# Designing a minibinder against a winged helix-turn-helix regulator

The target is a winged helix-turn-helix transcriptional regulator from Chloroflexota, or possibly one domain of it.

Target sequence: MRIDIMGFMMIDAQTLQFAKAIADDTRQQIMTHLCCVWLSVSEIVEKLDGRVNQPTVSHHLKKLEEVDLVQVRQEGRSRLYTLNQERVTVCCGRLLVQFAPDYVSNVVPLSQIAPVK

Starting binder sequence: SGEEALIVLIIKLLKILFKRAFNALKDGREEEPIEALEEAKRAVKNNPGLSKESRELIIALISALIFAIKLIAKAYRRRRERDSS

The two are predicted to dock like this:
Amino acid sequence: MRIDIMGFMMIDAQTLQFAKAIADDTRQQIMTHLCCVWLSVSEIVEKLDGRVNQPTVSHHLKKLEEVDLVQVRQEGRSRLYTLNQERVTVCCGRLLVQFAPDYVSNVVPLSQIAPVK
Amino acid sequence: SGEEALIVLIIKLLKILFKRAFNALKDGREEEPIEALEEAKRAVKNNPGLSKESRELIIALISALIFAIKLIAKAYRRRRERDSS
Repeated sequence: MRIDIMGFMMIDAQTLQFAKAIADDTRQQIMTHLCCVWLSVSEIVEKLDGRVNQPTVSHHLKKLEEVDLVQVRQEGRSRLYTLNQERVTVCCGRLLVQFAPDYVSNVVPLSQIAPVK
Repeated sequence: SGEEALIVLIIKLLKILFKRAFNALKDGREEEPIEALEEAKRAVKNNPGLSKESRELIIALISALIFAIKLIAKAYRRRRERDSS
């Protein structure tokens, strides 16, 4: 462990992994649309008004799945995706511990801040 | 090294900005702290003292902080709506 090295070594690897996974504006928009609903790739493409094609949406979903930020379910011949709200809450909490530890106890669970459908 | 020292300073500045952002969110102000972090992201993109790899990592961290602020702001708006009804 390299805890005495300056720079990025003061930020844990899981926090950096999370940051890299959500650093793309399109991936954040996908995550917003997946809050509290299960959608197929084609439905996500529709939510983005066709601005992002289906292979690109699938690529972003794969990246999110690799870090457990989305859940996947097979329904018939379609794969459905939803936001892994528990994982997002944990990752955001980890950010708070590192950047604003005095306020960690004030964070509500993500499920309480998701908008009503 | 000079780059390592610069990275440490930037992270300390991000901690200050994020703490200020959290205080602003308690007062119902979210646009100001988001814009401050967006300005920091632009400044990092243009910083000649950082390697490409370091710039990309710092930009990713700032993006994650902005994302967290948006989620926390949503939580404070929902609490305010319940309290005002």

All structures and outcomes here are computed, not measured: each effect comes from comparing predicted interfaces.

Candidate 1. Tyr76Gln, in the binder's third helix, leaves the modelled interface about as good as before. The tyrosine only grazes target Asn106, and glutamine finds no lasting partner, so there seems to be little to lose here. The starting design remains the incumbent, the best so far and the base for the next candidate.

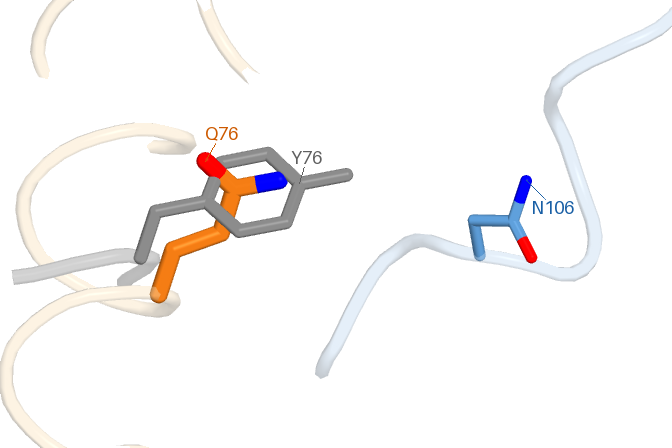
Tyr76Gln near target Asn106, with the old side chain gray, the new one orange and the target's residues blue. In every panel, a dashed line is a polar contact in that particular model; the text follows the consensus of the predictions, so the two can differ.

Candidate 2. With Phe67Trp/Ile69Phe/Leu71Phe, all in helix 3, the modelled interface improves. Trp67 retains target Ile22, Gln28 and Met31, trades Phe18 for Leu83 and Val88, and hydrogen-bonds to Thr32 and the Gln28 backbone. Its indole offers a larger face than phenylalanine, plus an NH donor. Position 71 switches from target Leu110 and Ile113 to Leu83, Val88 and Cys92, while Phe69 makes no stable contact. The rings at 67 and 71 plausibly share a hydrophobic patch, though neither is tested alone. All three swaps carry forward.

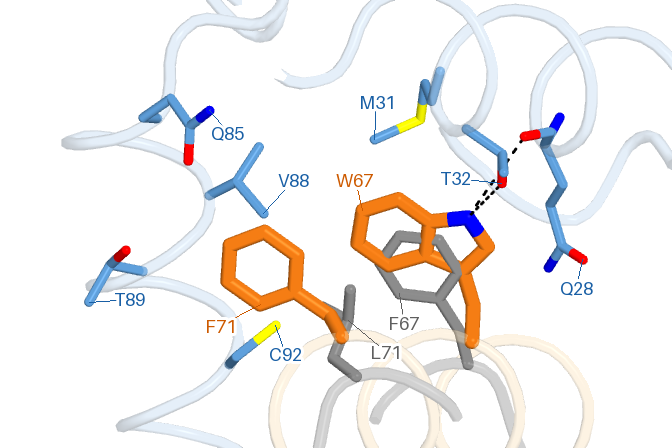
Phe67Trp/Leu71Phe among target Gln28, Met31, Thr32, Val88 and Cys92.

Candidate 3. Ile7Met/Lys19Thr/Ala60Phe makes no appreciable difference to predicted binding. Phe60 extends beyond target Ala19 to Lys20 and Ala23. In helix 1, however, Met7 exchanges target Gly7 and Phe8 for Ile5, and Thr19 only brushes target Tyr103, where lysine had rested. Gains and losses may cancel, and the incumbent stays.

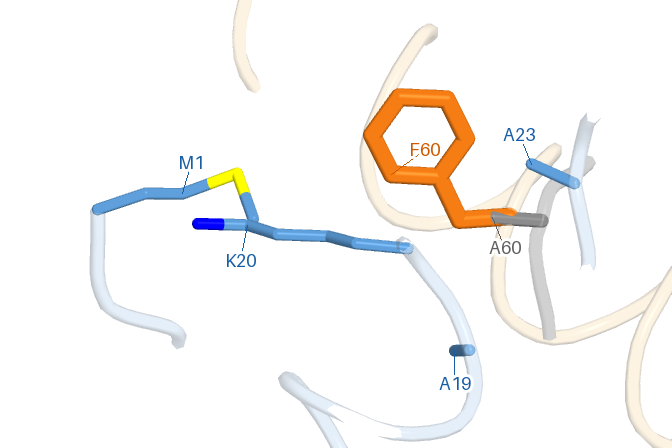
Ala60Phe beside target Ala19, Lys20 and Ala23.

Candidate 4. Carrying Leu25Met in helix 1, the design is predicted to bind more tightly and becomes the incumbent. Leucine has no regular partner on the target, the more flexible methionine merely skims target Asn106, and binder Phe22 loses target Val107. The gain belongs to this single swap, but the contacts do not explain it.

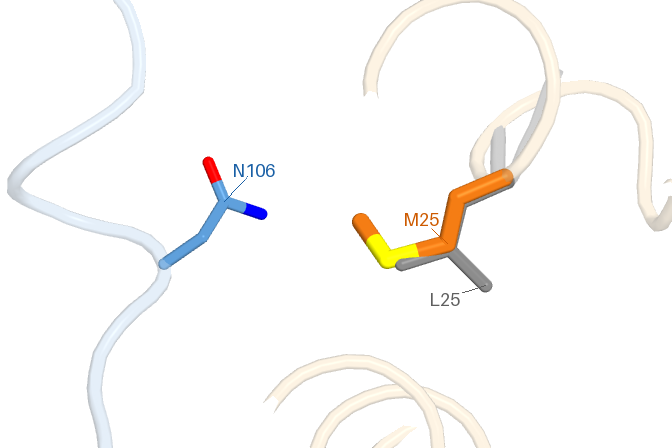
Leu25Met near target Asn106.

Candidate 5. Under Ile7Met/Ile11Val/Tyr76Leu, the modelled interface deteriorates. Met7 lets go of target Gly7 and Phe8. Binder Ile11 had nestled against target Phe8, Met10 and Ile11, whereas valine, one carbon smaller, scarcely reaches Ile11 and Phe99. Leu76 picks up target Val108, apparently too little to offset the looser packing of helix 1. The swaps are dropped.

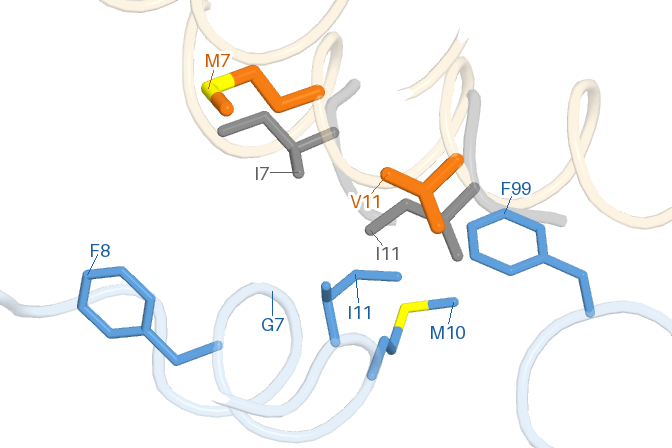
Ile7Met/Ile11Val with target Gly7, Phe8, Met10, Ile11 and Phe99.

Candidate 6. Asn23Lys/Ala60Thr/Ala68Ser improves the modelled interface and joins the incumbent. Lys23 lies against target Tyr103, replacing a hydrogen bond to it. Thr60 moves from target Ala19 to Lys20 and Ala23, and Ser68, still small, touches target Leu96 as well as Cys92. The whole binder shifts, bringing helix 3 against target Leu95 and taking binder Ile7 off Gly7 and Phe8. The benefit may come from this reseating, and no one swap can claim it.

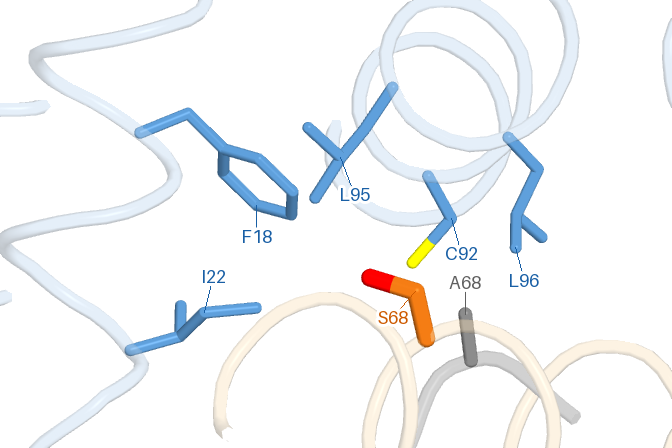
Ala68Ser amid target Phe18, Ile22, Cys92, Leu95 and Leu96.

Candidate 7. Val8Lys, in helix 1, leaves predicted binding essentially unchanged. Unlike valine, the long lysine reaches target Phe8, and binder Glu4 and Ile7 settle against that ring too. Extra contacts evidently need not make a better design, and the incumbent stands.

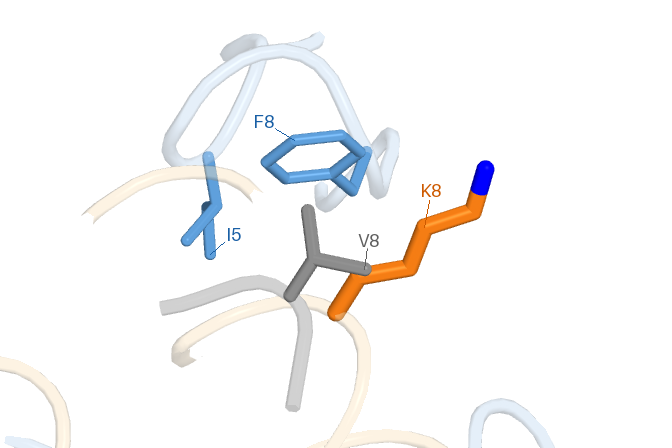
Val8Lys beside target Ile5 and Phe8.

Candidate 8. The Leu14Tyr design is predicted to bind more weakly and is set aside. Either side chain rests on target Phe99 from helix 1, but nearby binder Ile11 now loses target Met9. A rigid ring with a polar tip may fit this nonpolar spot less well than leucine and disturb its neighbor.

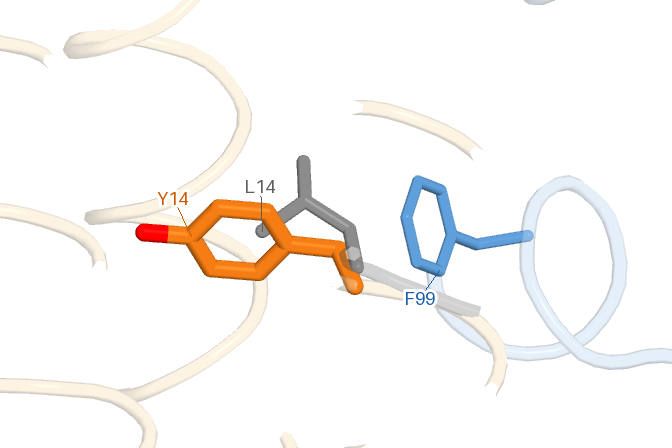
Leu14Tyr against target Phe99.

Candidate 9. With Glu4Asp/Phe22Leu/Leu61Ala, the modelled interface deteriorates. Phe22 had spanned target Leu96, Ala100 and Tyr103; leucine keeps only Tyr103 of these and adds Val104. Ala61 meets target Met9 instead of Ile11, while Asp4 finds target Ile3. Shrinking two hydrophobic side chains probably costs more than the new contacts repay. Nothing is retained.

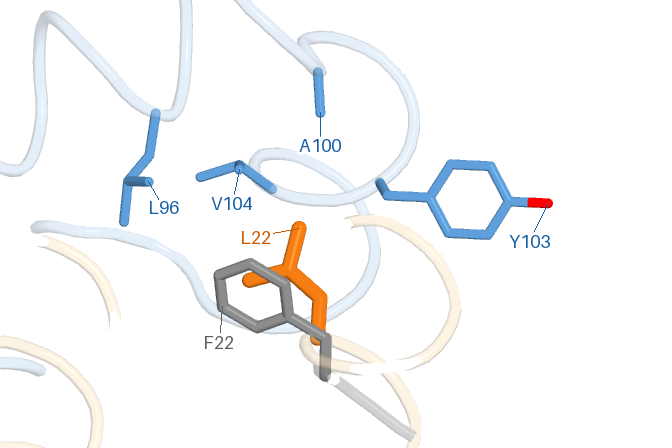
Phe22Leu with target Leu96, Ala100, Tyr103 and Val104.

Candidate 10. Phe22Val/Trp67Ser is predicted to bind far more weakly. Val22 holds only target Tyr103. Ser67 hydrogen-bonds to the backbone of target Ile22 and still touches Gln28, but forfeits Met31, Val88, Cys92 and the bond to Thr32. One new polar link seems a poor substitute for two large aromatic surfaces, and the incumbent keeps both rings.

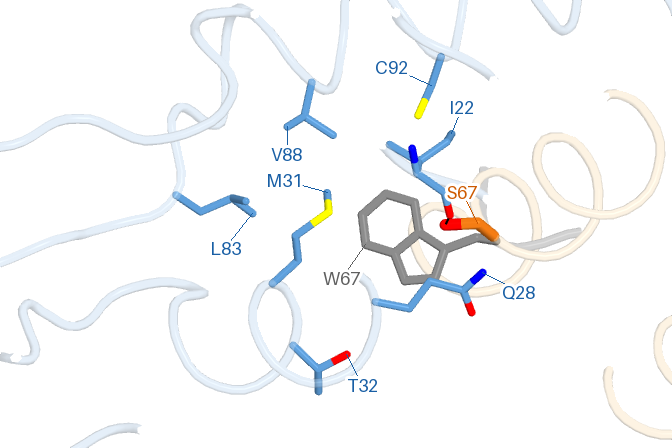
Trp67Ser among target Ile22, Gln28, Met31, Thr32, Val88 and Cys92.

Candidate 11. After Leu61Phe/Ile69 is restored by the paired swap Phe69Ile, the modelled interface deteriorates. Phe61 adds target Leu16, Ala19 and Leu95 to leucine's contact with Ile11, while either residue at 69 only grazes target Leu96. Target Ala100 passes from binder Phe22 to Phe18. These contacts do not account for the decline, which could stem from either swap, and both are discarded.

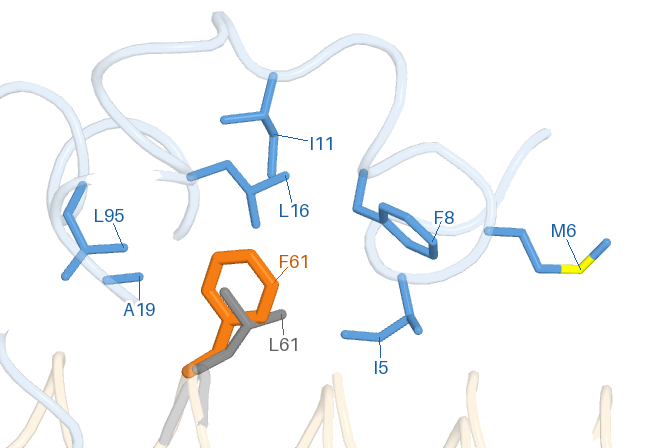
Leu61Phe near target Ile11, Leu16, Ala19 and Leu95.

Candidate 12. Lys19Glu/Phe71Thr/Ala75Tyr weakens predicted binding. The small, polar Thr71 retains target Cys92 but gives up Leu83, Val88 and Thr89, and binder Trp67 loses its hydrogen bond to target Thr32. Glu19 stays on target Tyr103 despite the reversed charge, and Tyr75 gains target Val107. Removing the ring at 71 is the likeliest cause. The incumbent holds.

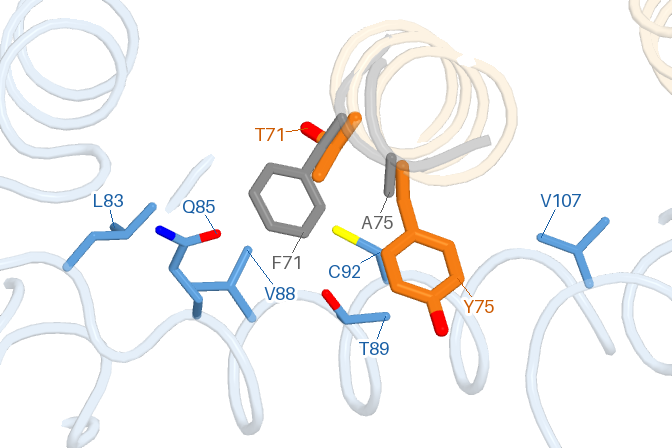
Phe71Thr/Ala75Tyr with target Leu83, Val88, Thr89, Cys92 and Val107.

Candidate 13. Ser68Tyr/Phe71Tyr makes the modelled interface deteriorate and is not kept. Tyr68 spreads from target Cys92 and Leu96 onto Val88 and Val107, while Tyr71 abandons the old patch for target Cys35 and Leu110. Binder Trp67 and Ile72 both lose target Cys92. Bulk at 68 may push its neighbors aside, although the added hydroxyl at 71 could also contribute.

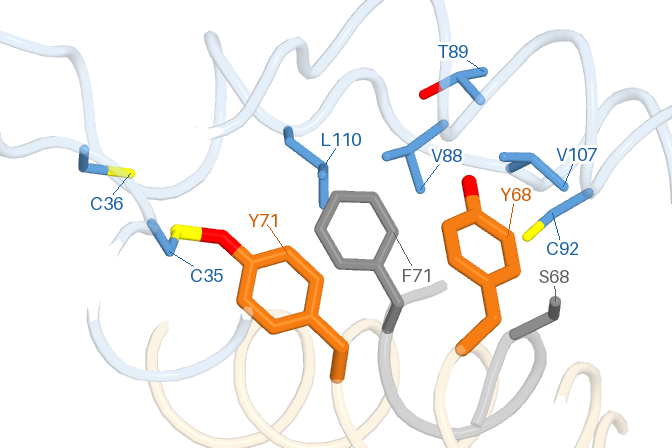
Ser68Tyr/Phe71Tyr among target Cys35, Val88, Cys92, Val107 and Leu110.

Candidate 14. With Ile58Tyr/Leu65Trp/Trp67Leu, the design is predicted to bind more weakly. Leu67 touches target Ile22, Gln28 and Met31, but misses Val88 and Cys92 and has no side-chain donor for Thr32. Trp65 keeps leucine's partners and adds target Met9 and a hydrogen bond to the Leu95 backbone; Tyr58 hardly reaches target Ile5. A tryptophan at 65 apparently cannot replace the one at 67, and the incumbent is unchanged.

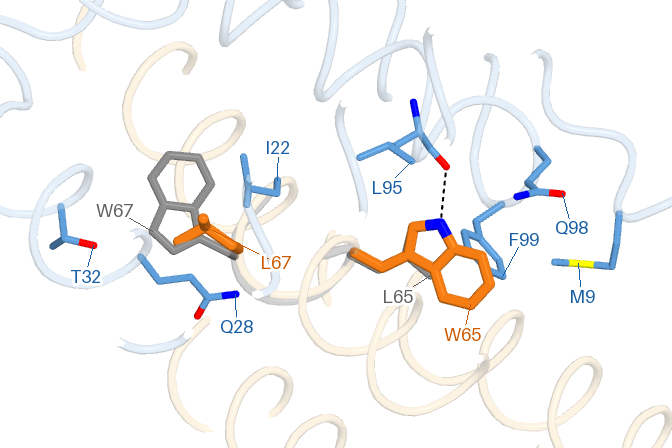
Leu65Trp/Trp67Leu with target Met9, Ile22, Gln28, Thr32, Leu95 and Phe99.

Candidate 15. Under Glu3Gln/Leu65Gln/Trp67Tyr, the modelled interface deteriorates sharply. The binder can no longer be placed reliably, so new contacts cannot be read. In the incumbent, which stays, Glu3 has no lasting partner, Leu65 faces target Leu95, Leu96 and Phe99, and Trp67 bridges target Met31 and Val88. Putting an amide against a greasy surface while shrinking that bridge is a plausible cause.

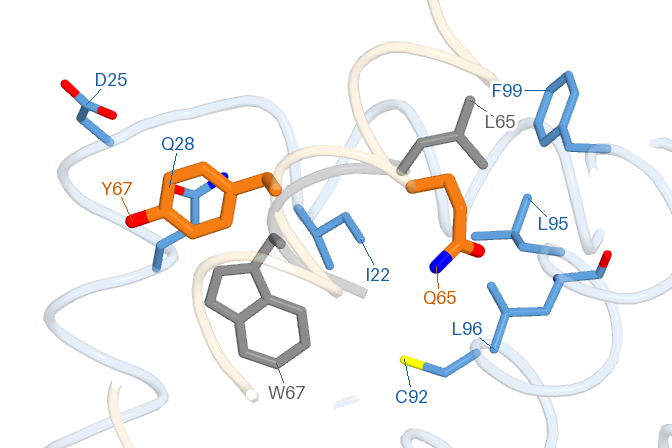
Leu65Gln/Trp67Tyr drawn with target Ile22, Gln28, Cys92, Leu95, Leu96 and Phe99.

Candidate 16. Glu4Leu/Leu61Ile is predicted to bind about as tightly as the incumbent and is not adopted. Leu4 lies against target Ile3 and Phe8, where glutamate only skimmed Arg2. Ile61 keeps target Ile11 and adds Met9. Position 61 seems to tolerate a similarly sized aliphatic residue, while more packing on the target's N-terminal segment again brings no clear reward.

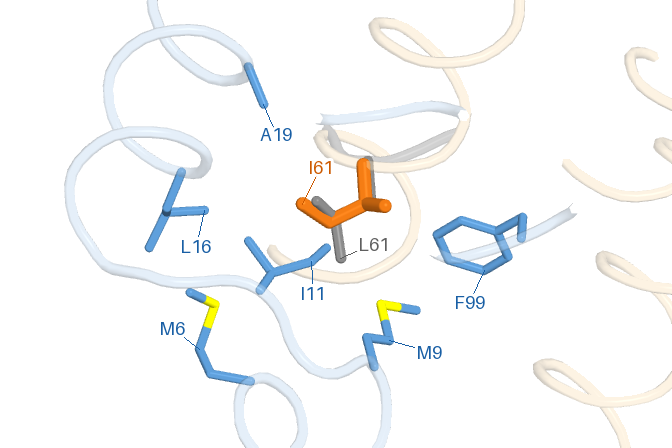
Leu61Ile near target Met9, Ile11, Leu16 and Ala19.

Candidate 17. Lys15Ile/Leu65Phe/Ile72Arg greatly weakens predicted binding and is dropped. Phe65 keeps target Leu96 but loses Leu95 and Phe99. That last ring also slips from binder Leu14 and is only brushed by Ile15. Arg72 trades target Cys92 for Val108, bringing a charge beside Leu96. Both the loosened grip on Phe99 and charge in hydrophobic surroundings could be responsible.

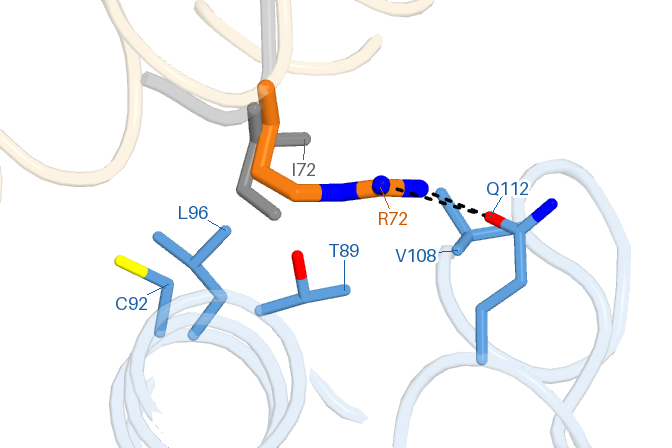
Ile72Arg beside target Thr89, Cys92, Leu96, Val108 and Gln112.

Candidate 18. With Leu65Ala/Ile72Leu, the modelled interface improves, giving a new incumbent. Ala65 releases target Leu96 yet still meets Leu95 and Phe99. Leu72 keeps target Cys92 and Leu96 and adds Thr89, Val107 and Val108. Leucine branches farther from the backbone than isoleucine, which may suit this surface, and alanine may let the helix settle closer. Their separate effects are unknown.

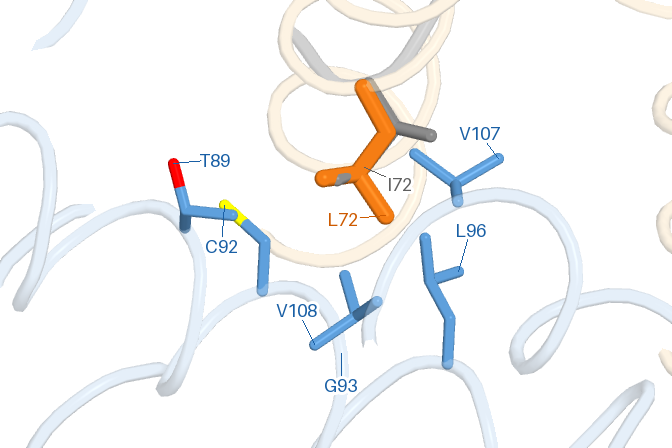
Ile72Leu among target Thr89, Cys92, Leu96, Val107 and Val108.

Candidate 18 is the best design overall, with a confidently modelled interface that is far better than the starting one. It carries Asn23Lys/Leu25Met/Ala60Thr/Leu65Ala/Phe67Trp/Ala68Ser/Ile69Phe/Leu71Phe/Ile72Leu.

Final binder sequence: SGEEALIVLIIKLLKILFKRAFKAMKDGREEEPIEALEEAKRAVKNNPGLSKESRELIITLISAAIWSFKFLAKAYRRRRERDSS

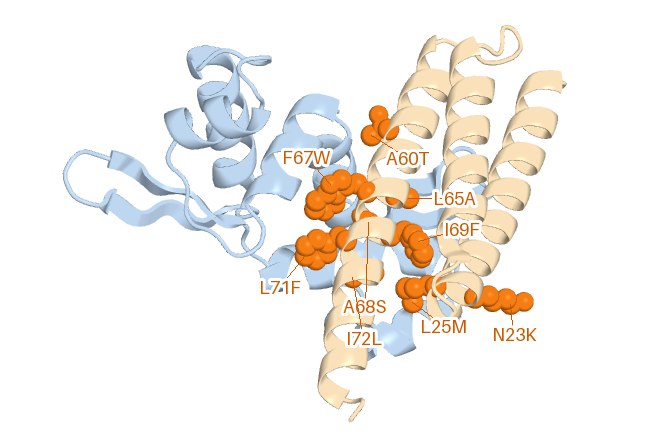
The final complex, with the target pale blue, the binder pale orange and side chains that differ from the start as orange spheres.

The predictions favor a largely hydrophobic face built from two binder helices. On helix 3, they favor tryptophan at 67, packing against target Ile22, Met31 and Val88 and hydrogen-bonding to Thr32; phenylalanine at 71, against target Leu83, Val88 and Cys92; and leucine at 72, reaching target Leu96, Val107 and Val108. Small residues at 65 and 68 and a medium aliphatic one at 61 accompany them. On helix 1, they favor Ile11 against target Phe8 and Met9, Leu14 against target Phe99, and Phe22 across target Leu96, Ala100 and Tyr103. Met25 helps for reasons that remain unclear.

The predictions disfavor tyrosine at 14, smaller side chains at 22, 67 and 71, aromatic bulk at 61, 65 or 68, glutamine at 65 and arginine at 72. Apart from those at 14 and 25, these preferences are inferred from combined swaps, so they are provisional. Simply adding contacts, especially near the target's N-terminus, is no dependable route to tighter predicted binding.